# Mutational analysis of a minibinder against TsaE

The binder covers a patch where a strand and a helix near the target's N-terminus present hydrophobic side chains, bordered by lysines. The target is the tRNA threonylcarbamoyladenosine biosynthesis protein TsaE from a Pelagibacteraceae bacterium, and the binder is a helical protein of 71 residues. All structures and binding outcomes here are computed, with no experimental measurements behind them.

Target sequence: MIKILITSLKKTEKLAKQFAAKSKINDIYFLRGELGSGKTTFARFFIHEVARLNKKKIKEPITSPTYNLINNYNCGNNINICHADLYRMKTIKEIEKIGFFEEIENKIVLIEWPEKIKKILKKKIDILFIKKNK

Starting binder: MTTEEIIARLAELFNDPDGSFLGIFMRYENGRLYADPDNLEEVAEAFSQRDPEAGALFREAARRAREENAQ

Backbone model:
């Protein structure tokens, strides 16, 4: 698990762009950390960069999927990103019911709060975003 | 390769001339590498399939940071 202490939007942007540039279809990212640690910000920069590298401009806002559970983005060149937030999911059965495991097929996948599915999805890049101590 | 050459090559591979990406994971000052070697190994693993040279260089930096932490 990669541990990241990020104190600025610019560092978050650089981190996201570097991972995006080397990402391929079927890559799965676990984005761990407390609320406000930078997970969604990383995902936003990541999605925009994948789209930019494929000469696509995403016109809609990239918003937190906390309430929608799953947001999908067409990044051009048949590359799609699934951005999911499993915080509100209580069981693996609920996650199955929303079609999550089908939805992530053949996509680059960004999962916030992945703890309930960590043993099911074995091939992942696992990132812990650490908040600055107070 | 020297530690300085490893860092310079990684900066080249990531187009990171100001060191702001690499600086998330390591610092090199006064001939010493400051880093968490376990964290560098995780970063190396994350890049090893996609960019084997980057993976190898992060792993070597991890080995050197571990040696320097043992001093």
């Amino acid at each position: 698990m990669i541990k990241i202490l990020i104190t600025s939007l610019k560092k978050t942007e650089k981190l996201a762009k570097q991972f995006a540039a080397k990402s391929k279809i079927n890559d799965i990212y676990f984005l761990r950390g407390e609320l406000g640690s930078g997970k969604t910000t990383f995902a936003r920069f990541f999605i925009h960069e994948v789209a930019r590298l494929n000469k696509k401009k995403i016109k809609e806002p990239i918003t937190s999927p906390t309430y929608n559970l799953i947001n999908n983005y067409n990044c051009g060149n048949n590359i799609n990103i699934c951005h999911a937030d499993l915080y509100r999911m209580k069981t693996i059965k609920e996650i199955e019911k929303i079609g999550f495991f089908e939805e992530i097929e053949n996509k680059i996948v960004l999962i916030e709060w992945p703890e309930k599915i960590k043993k099911i999805l074995k091939k992942k890049i696992d990132i812990l975003f650490i908040k600055k101590n107070k | 390769m020297t530690t300085e050459e490893i860092i310079a090559r990684l900066a080249e591979l990531f187009n990171d001339p100001d060191g702001s990406f690499l600086g998330i994971f390591m610092r090199y000052e006064n001939g010493r590498l400051y880093a968490d070697p376990d964290n560098l190994e995780e970063v190396a693993e994350a890049f090893s399939q996609r960019d084997p040279e980057a993976g190898a260089l992060f792993r070597e930096a991890a080995r050197r940071a571990r040696e320097e932490n043992a001093q």

At the start, binder Phe14, Phe21, Ile24, Phe25, Val43 and Phe47 pack against this patch, while Asp18, Arg50 and Asp51 form salt bridges around it. Each candidate is made from the running best, initially the starting binder.

(1) Phe25→Met and Arg50→Lys alter helices 2 and 3 of the binder. Phe25 rests on target Ile4 and Leu15; Arg50 lies against target Lys22 and forms a salt bridge with Asp27. This variant is predicted to show weaker binding than the running best, and is dropped. Lys50 keeps both contacts, but Met25 has no stable partner, so lost aromatic packing is the likelier cause, although the mutations are not tested separately.

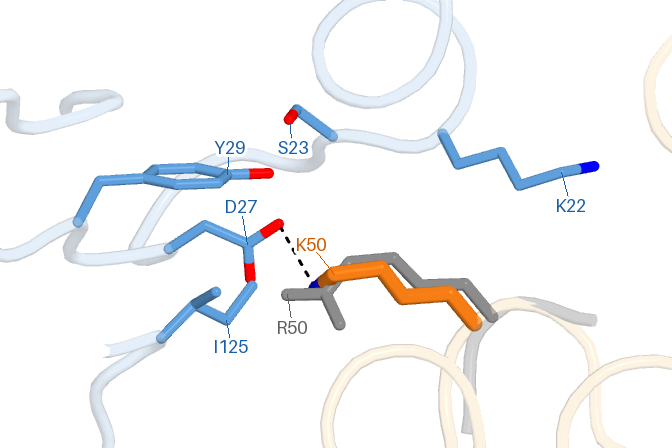
Arg50→Lys near target Lys22 and Asp27, with the old side chain gray, the new one orange and target residues blue. Here and below, any dashes link polar atoms that lie close in one sampled model; only those that persist from model to model count as bonds in the text.

(2) Ile24→Phe enlarges a helix 2 residue that contacts target Ile4 and Leu15. Against the running best, it ties on predicted binding, and Ile24 stays. The ring keeps both partners and reaches target Lys11, but binder Phe25 loses target Leu15, which may cancel the gain.

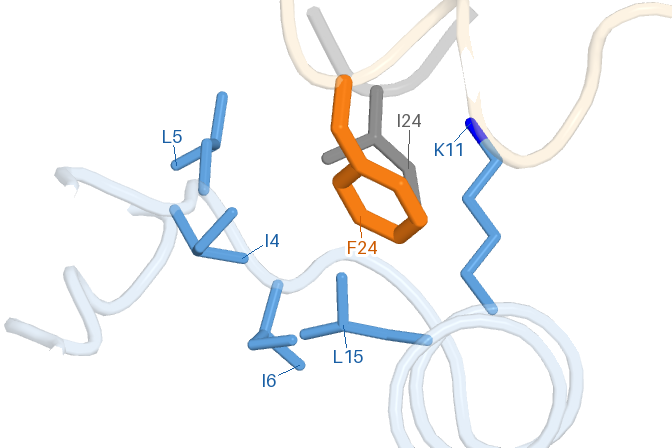
Ile24→Phe beside target Ile4, Lys11 and Leu15.

(3) Phe47→Leu, Arg50→Phe and Asp51→Thr change helix 3 and the following loop. All three original residues touch target Lys22, Asp51 through a salt bridge; Phe47 also meets target Phe19, and Arg50 pairs with target Asp27. Next to the running best, this candidate is predicted to bind far worse and is discarded. No reliable pose emerges, but removing two salt bridges and the Phe47 ring together is plausibly costly.

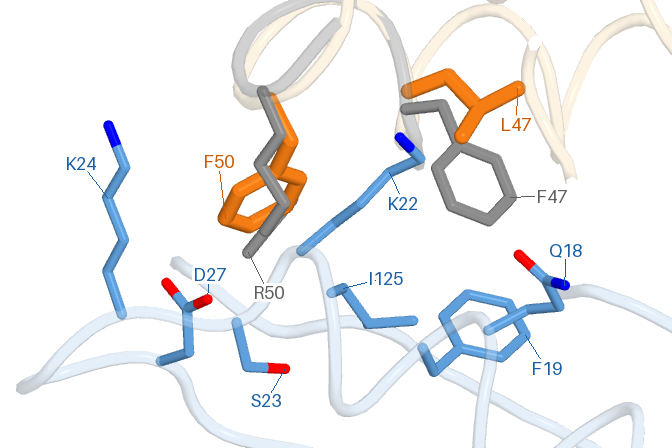
Arg50→Phe and Phe47→Leu overlaid on the earlier pose, near target Phe19, Lys22 and Asp27.

(4) Phe14→Tyr, Asp18→Leu and Phe21→Thr span helix 1, a loop and helix 2. Phe14 contacts target Gln18 and Lys22, Asp18 pairs with target Lys14, and Phe21 covers target Leu15 and Gln18. For this variant, computed binding deteriorates sharply, and it is rejected. Its placement is uncertain; threonine may be too small and polar to replace the ring, and leucine cannot maintain a salt bridge.

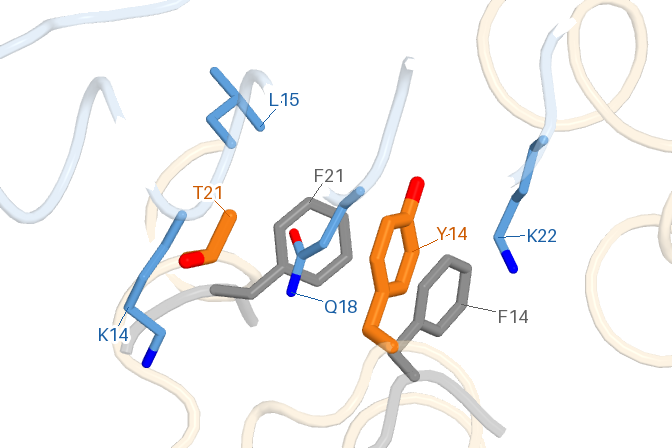
Phe21→Thr and Phe14→Tyr with target Lys14, Leu15, Gln18 and Lys22.

(5) Asp16→Asn neutralizes a loop residue that only grazes target Lys14. So mutated, the binder is expected to bind less readily, and Asp16 is retained. Asn16 brushes target Gln18 instead. These faint contacts explain little, though longer-range attraction to the target's lysines may be lost.

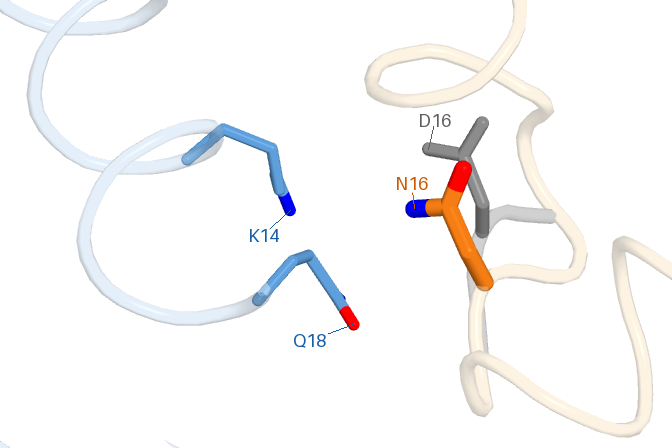
Asp16→Asn near target Lys14 and Gln18.

(6) Phe21→Tyr accompanies Glu42→Val and Ala46→Asp in helix 3. Phe21 sits on target Leu15 and Gln18, Glu42 meets target Met1 and Ile2, and Ala46 lightly touches target Ile2, Phe19 and Ile125. With these mutations in place, the binder is predicted to underperform the running best by a wide margin, and none is kept. The complex cannot be modelled with confidence. A hydroxyl and a carboxylate facing hydrophobic surface could each shed water without compensation.

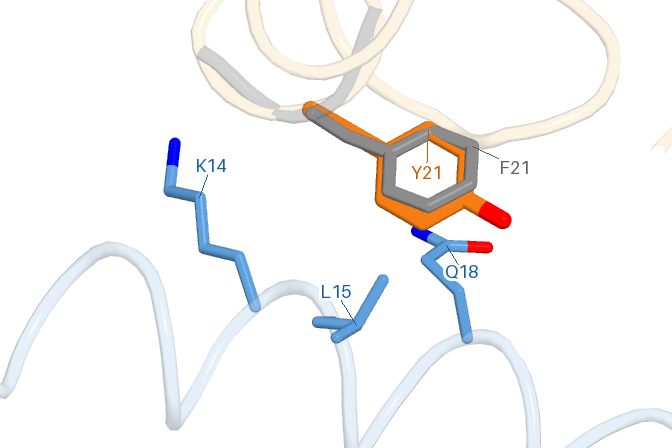
Phe21→Tyr overlaid on the earlier pose, beside target Lys14, Leu15 and Gln18.

(7) Glu42→Gly removes a side chain that hydrogen-bonds to the backbone of target Met1 and lies against Met1 and Ile2. The variant is expected to show stronger binding, and it becomes the running best. Gly42 hardly reaches either residue, and the binder shifts. Phe14 gives up its packing and its bond to target Gln18, while target Lys22 gains backbone hydrogen bonds with binder Phe14 and Asn15 and contact with Asp16. Relief of crowding at the target's N-terminus may outweigh the lost contacts.

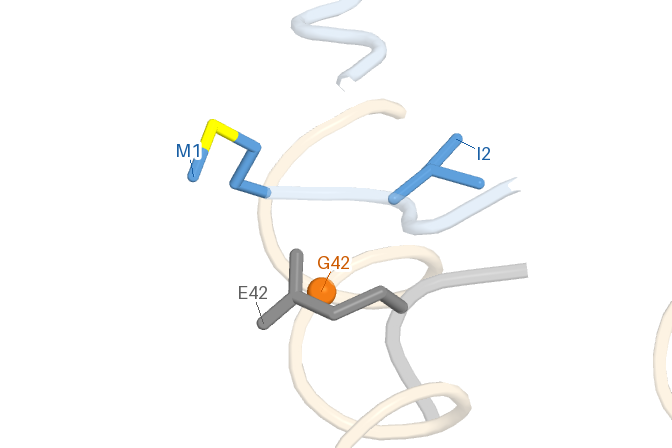
Glu42→Gly beside target Met1 and Ile2.

(8) Ile24→Val, Phe25→Ile and Ala46→Lys change the hydrophobic face. In the shifted pose, Ile24 contacts target Leu15, Gln18 and Phe19, Phe25 meets target Phe19, and Ala46 fits against target Ile2 and Ile125. Against the running best, the combination loses heavily on predicted binding and is set aside. No dependable pose is found; smaller helix 2 side chains and a long, charged residue at position 46 could both spoil the packing.

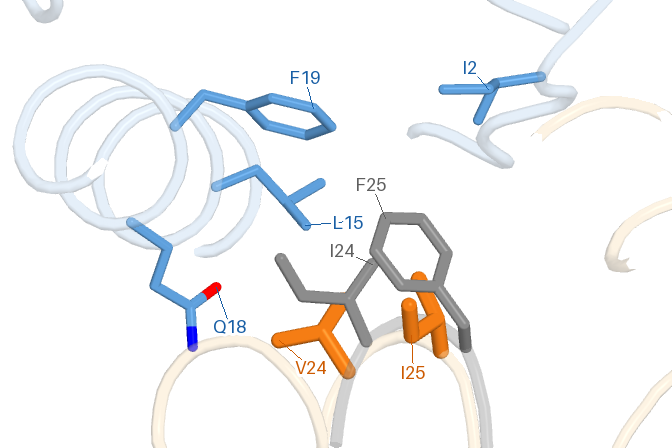
Ile24→Val and Phe25→Ile overlaid on the earlier pose, with target Ile2, Leu15, Gln18 and Phe19.

(9) Phe14→Met, Phe25→His and Asn39→Gln affect three helices. Phe14 makes a backbone hydrogen bond with target Lys22, Phe25 touches target Phe19, and Asn39 bonds to the backbone of target Lys3. Next to the running best, this variant is modelled to bind much worse and is dropped. Its contacts are unresolved, but losing two phenyl rings or lengthening the hydrogen-bonding side chain might be responsible.

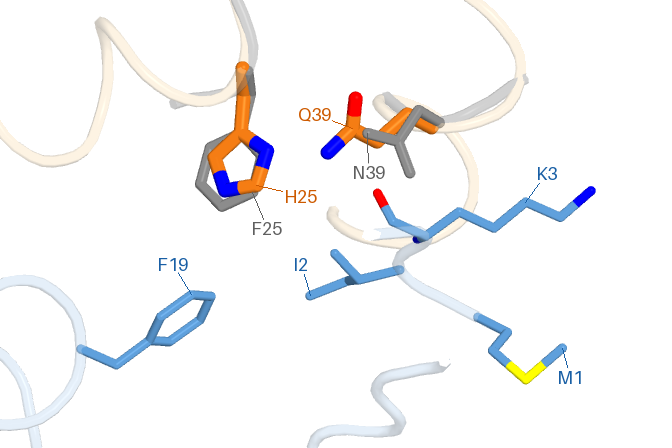
Asn39→Gln and Phe25→His overlaid on the earlier pose, near target Ile2, Lys3 and Phe19.

(10) Asn39→Ser and Gln49→Glu both lie in helix 3, where Asn39 bonds to the backbone of target Lys3 and Gln49 leans on target Lys123. For this candidate, modelled binding deteriorates, and the running best stands. Ser39 preserves the hydrogen bond, and Glu49 gains a salt bridge with target Lys123. The pose shifts, trading contacts of binder residues 14 to 16 with target Lys22 for contacts with Gln18 and Lys14. These exchanges do not clearly explain the loss.

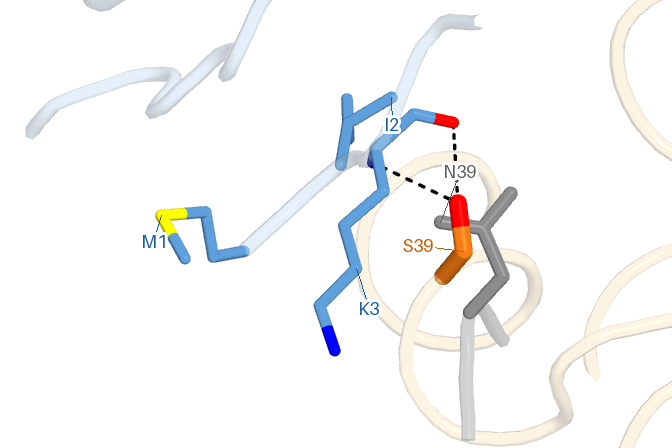
Asn39→Ser beside target Met1, Ile2 and Lys3.

(11) Phe21→Asp, Asn39→Gln and Gln49→Asp add two negative charges. Phe21 now lies against target Gln18, Phe19 and Lys22, while Asn39 and Gln49 meet target Lys3 and Lys123, respectively. Carrying these mutations, the binder is expected to bind far less readily, and they are discarded. No trustworthy pose results. Replacing a central ring with a carboxylate is a plausible cause, though it is not isolated.

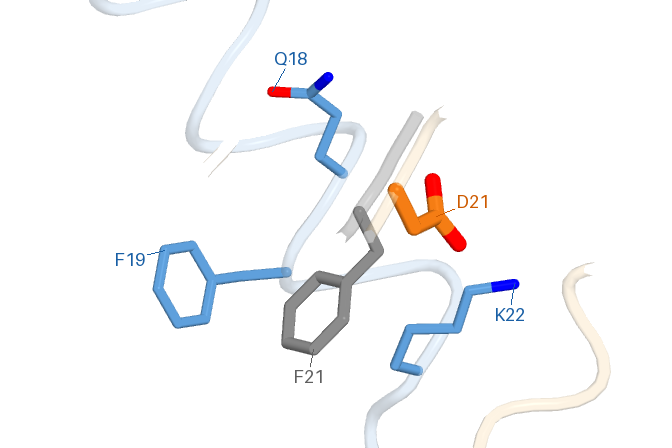
Phe21→Asp overlaid on the earlier pose, with target Gln18, Phe19 and Lys22.

(12) Asp16→Trp and Gly42→Ile add hydrophobic bulk. Asp16 forms a salt bridge with target Lys22, and Gly42 skims target Met1 and Ile2. With both in place, the binder is predicted to fall far short of the running best, so neither is kept. The binding geometry is uncertain, but tryptophan removes the loop residue's charge, and branched isoleucine may crowd the target's N-terminus.

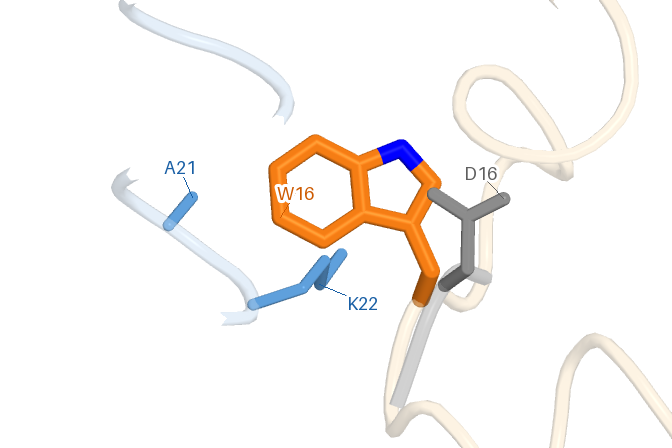
Asp16→Trp overlaid on the earlier pose, near target Ala21 and Lys22.

(13) Arg50→Leu is paired with Glu68→Gln in helix 4. Arg50 bonds to the backbone of target Lys22 and pairs with Asp27, while lying against the like-charged Lys24; binder Glu68 has no lasting target contact. This variant is predicted to show stronger binding, and both mutations join Gly42 in the running best. Leu50 settles against target Phe19, Lys22 and Ile125, whereas Gln68 stays off the interface. The pose shifts, giving binder Leu13 and Phe14 backbone hydrogen bonds with target Lys22 and Gln18, respectively. Hydrophobic packing and reduced repulsion may outweigh the lost salt bridge, although Gln68 could also contribute.

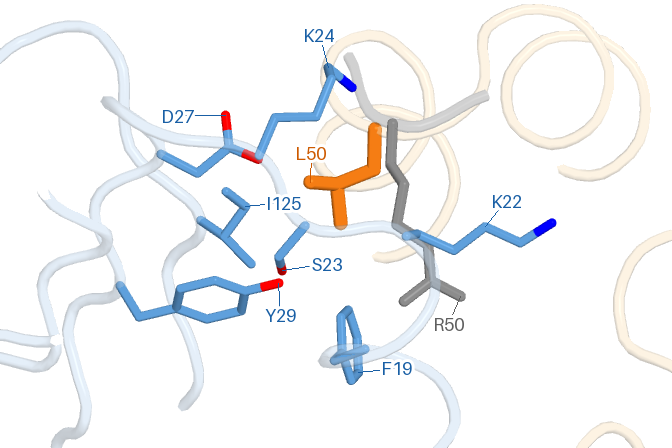
Arg50→Leu with the old binder overlaid on the new pose, near target Phe19, Lys22, Lys24, Asp27 and Ile125.

(14) Ile24→Lys and Ala46→Gly replace two nonpolar residues, the first touching target Leu15 and the second target Ile2 and Ile125. Against the running best, the pair loses badly on computed binding and is rejected. The binder cannot be placed reliably. Lysine may bring charge onto hydrophobic surface, while glycine removes a packing methyl group and may loosen helix 3.

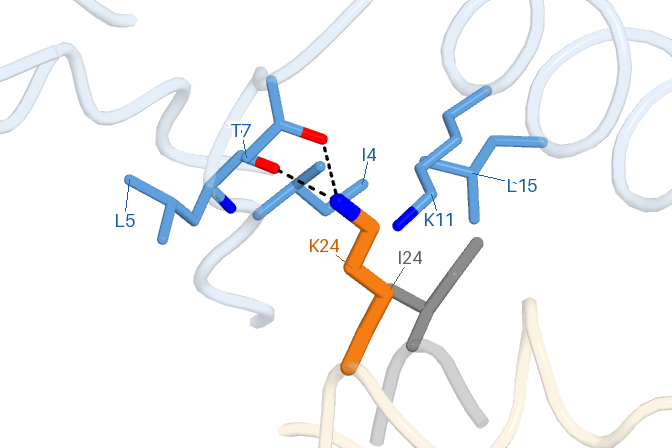
Ile24→Lys beside target Ile4, Lys11 and Leu15.

(15) Phe21→Tyr, Phe47→Ile and Leu50→His alter three packing residues. Phe21 contacts target Lys14, Leu15 and Gln18; Phe47 and Leu50 share target Phe19 and Lys22, and Leu50 also reaches target Ile125. Next to the running best, this candidate is computed to bind far worse and is dropped. It yields no credible pose. Added polarity at positions 21 and 50, or the missing ring at 47, could disrupt hydrophobic contact.

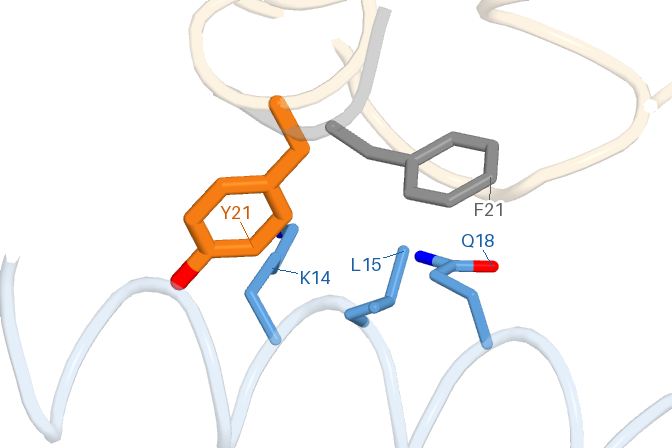
Phe21→Tyr overlaid on the earlier pose, near target Lys14, Leu15 and Gln18.

(16) Ile24→Phe, Gly42→Ala and Ala61→Leu each enlarge a residue. Ile24 rests on target Leu15, Gly42 grazes target Met1 and Ile2, and Ala61 in helix 4 has no persistent target contact. For this variant, predicted binding improves, and all three mutations are adopted. Phe24 spans target Ile4, Lys11 and Leu15, Ala42 fits against target Met1 and Ile2, and Leu61 remains off the interface. Binder Phe21, Phe25 and Ala46 lose contact with target Lys14, Leu15 and Ile2, respectively. Because Phe24 alone ties in candidate 2, the gain may depend on alanine's packing and helix preference, an indirect effect of Leu61, or the changed background.

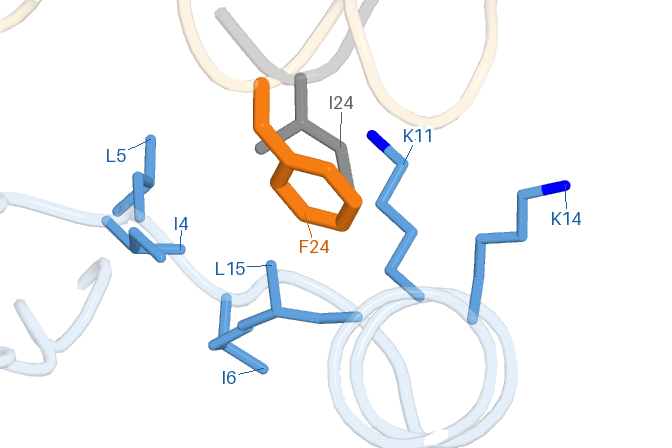
Ile24→Phe among target Ile4, Lys11, Lys14 and Leu15.

Candidate 16 is the best design overall, carrying Ile24→Phe, Glu42→Ala, Arg50→Leu, Ala61→Leu and Glu68→Gln relative to the start. It is predicted to bind far better than the starting binder, with a confidently modelled interface.

Final binder: MTTEEIIARLAELFNDPDGSFLGFFMRYENGRLYADPDNLEAVAEAFSQLDPEAGALFRELARRAREQNAQ

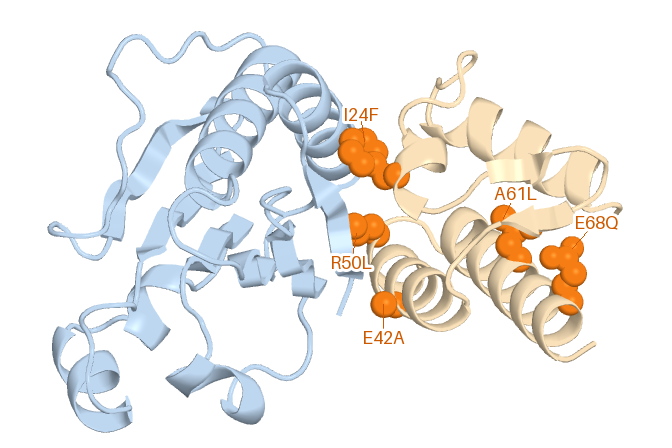
The final complex, with the target pale blue, the binder pale orange and side chains that differ from the start as orange spheres.

The predictions favor a continuous hydrophobic face against this target. Binder Phe21, Phe24 and Phe25 cover target Ile2, Ile4, Leu15 and Phe19, with isoleucine also serviceable at 24, and Val43 adds contact with target Ile2. Binder Phe14 lies over target Gln18 and Lys22, while Phe47 and Leu50 extend the face across target Phe19 and Ile125. Small residues appear to suit positions 42 and 46, with alanine at both in the final design.

At the rim, the favored design places binder Asp16 and Ser20 against target Lys14, Asp51 against target Lys22, Asn39 at the backbone of target Lys3, and Gln49 beside target Lys123. The predictions argue against neutralizing Asp16 or keeping glutamate at 42, and an extra salt bridge does not guarantee a gain. They also disfavor shrinking the aromatic residues or putting polar groups into the hydrophobic face, although that evidence comes from combined mutations.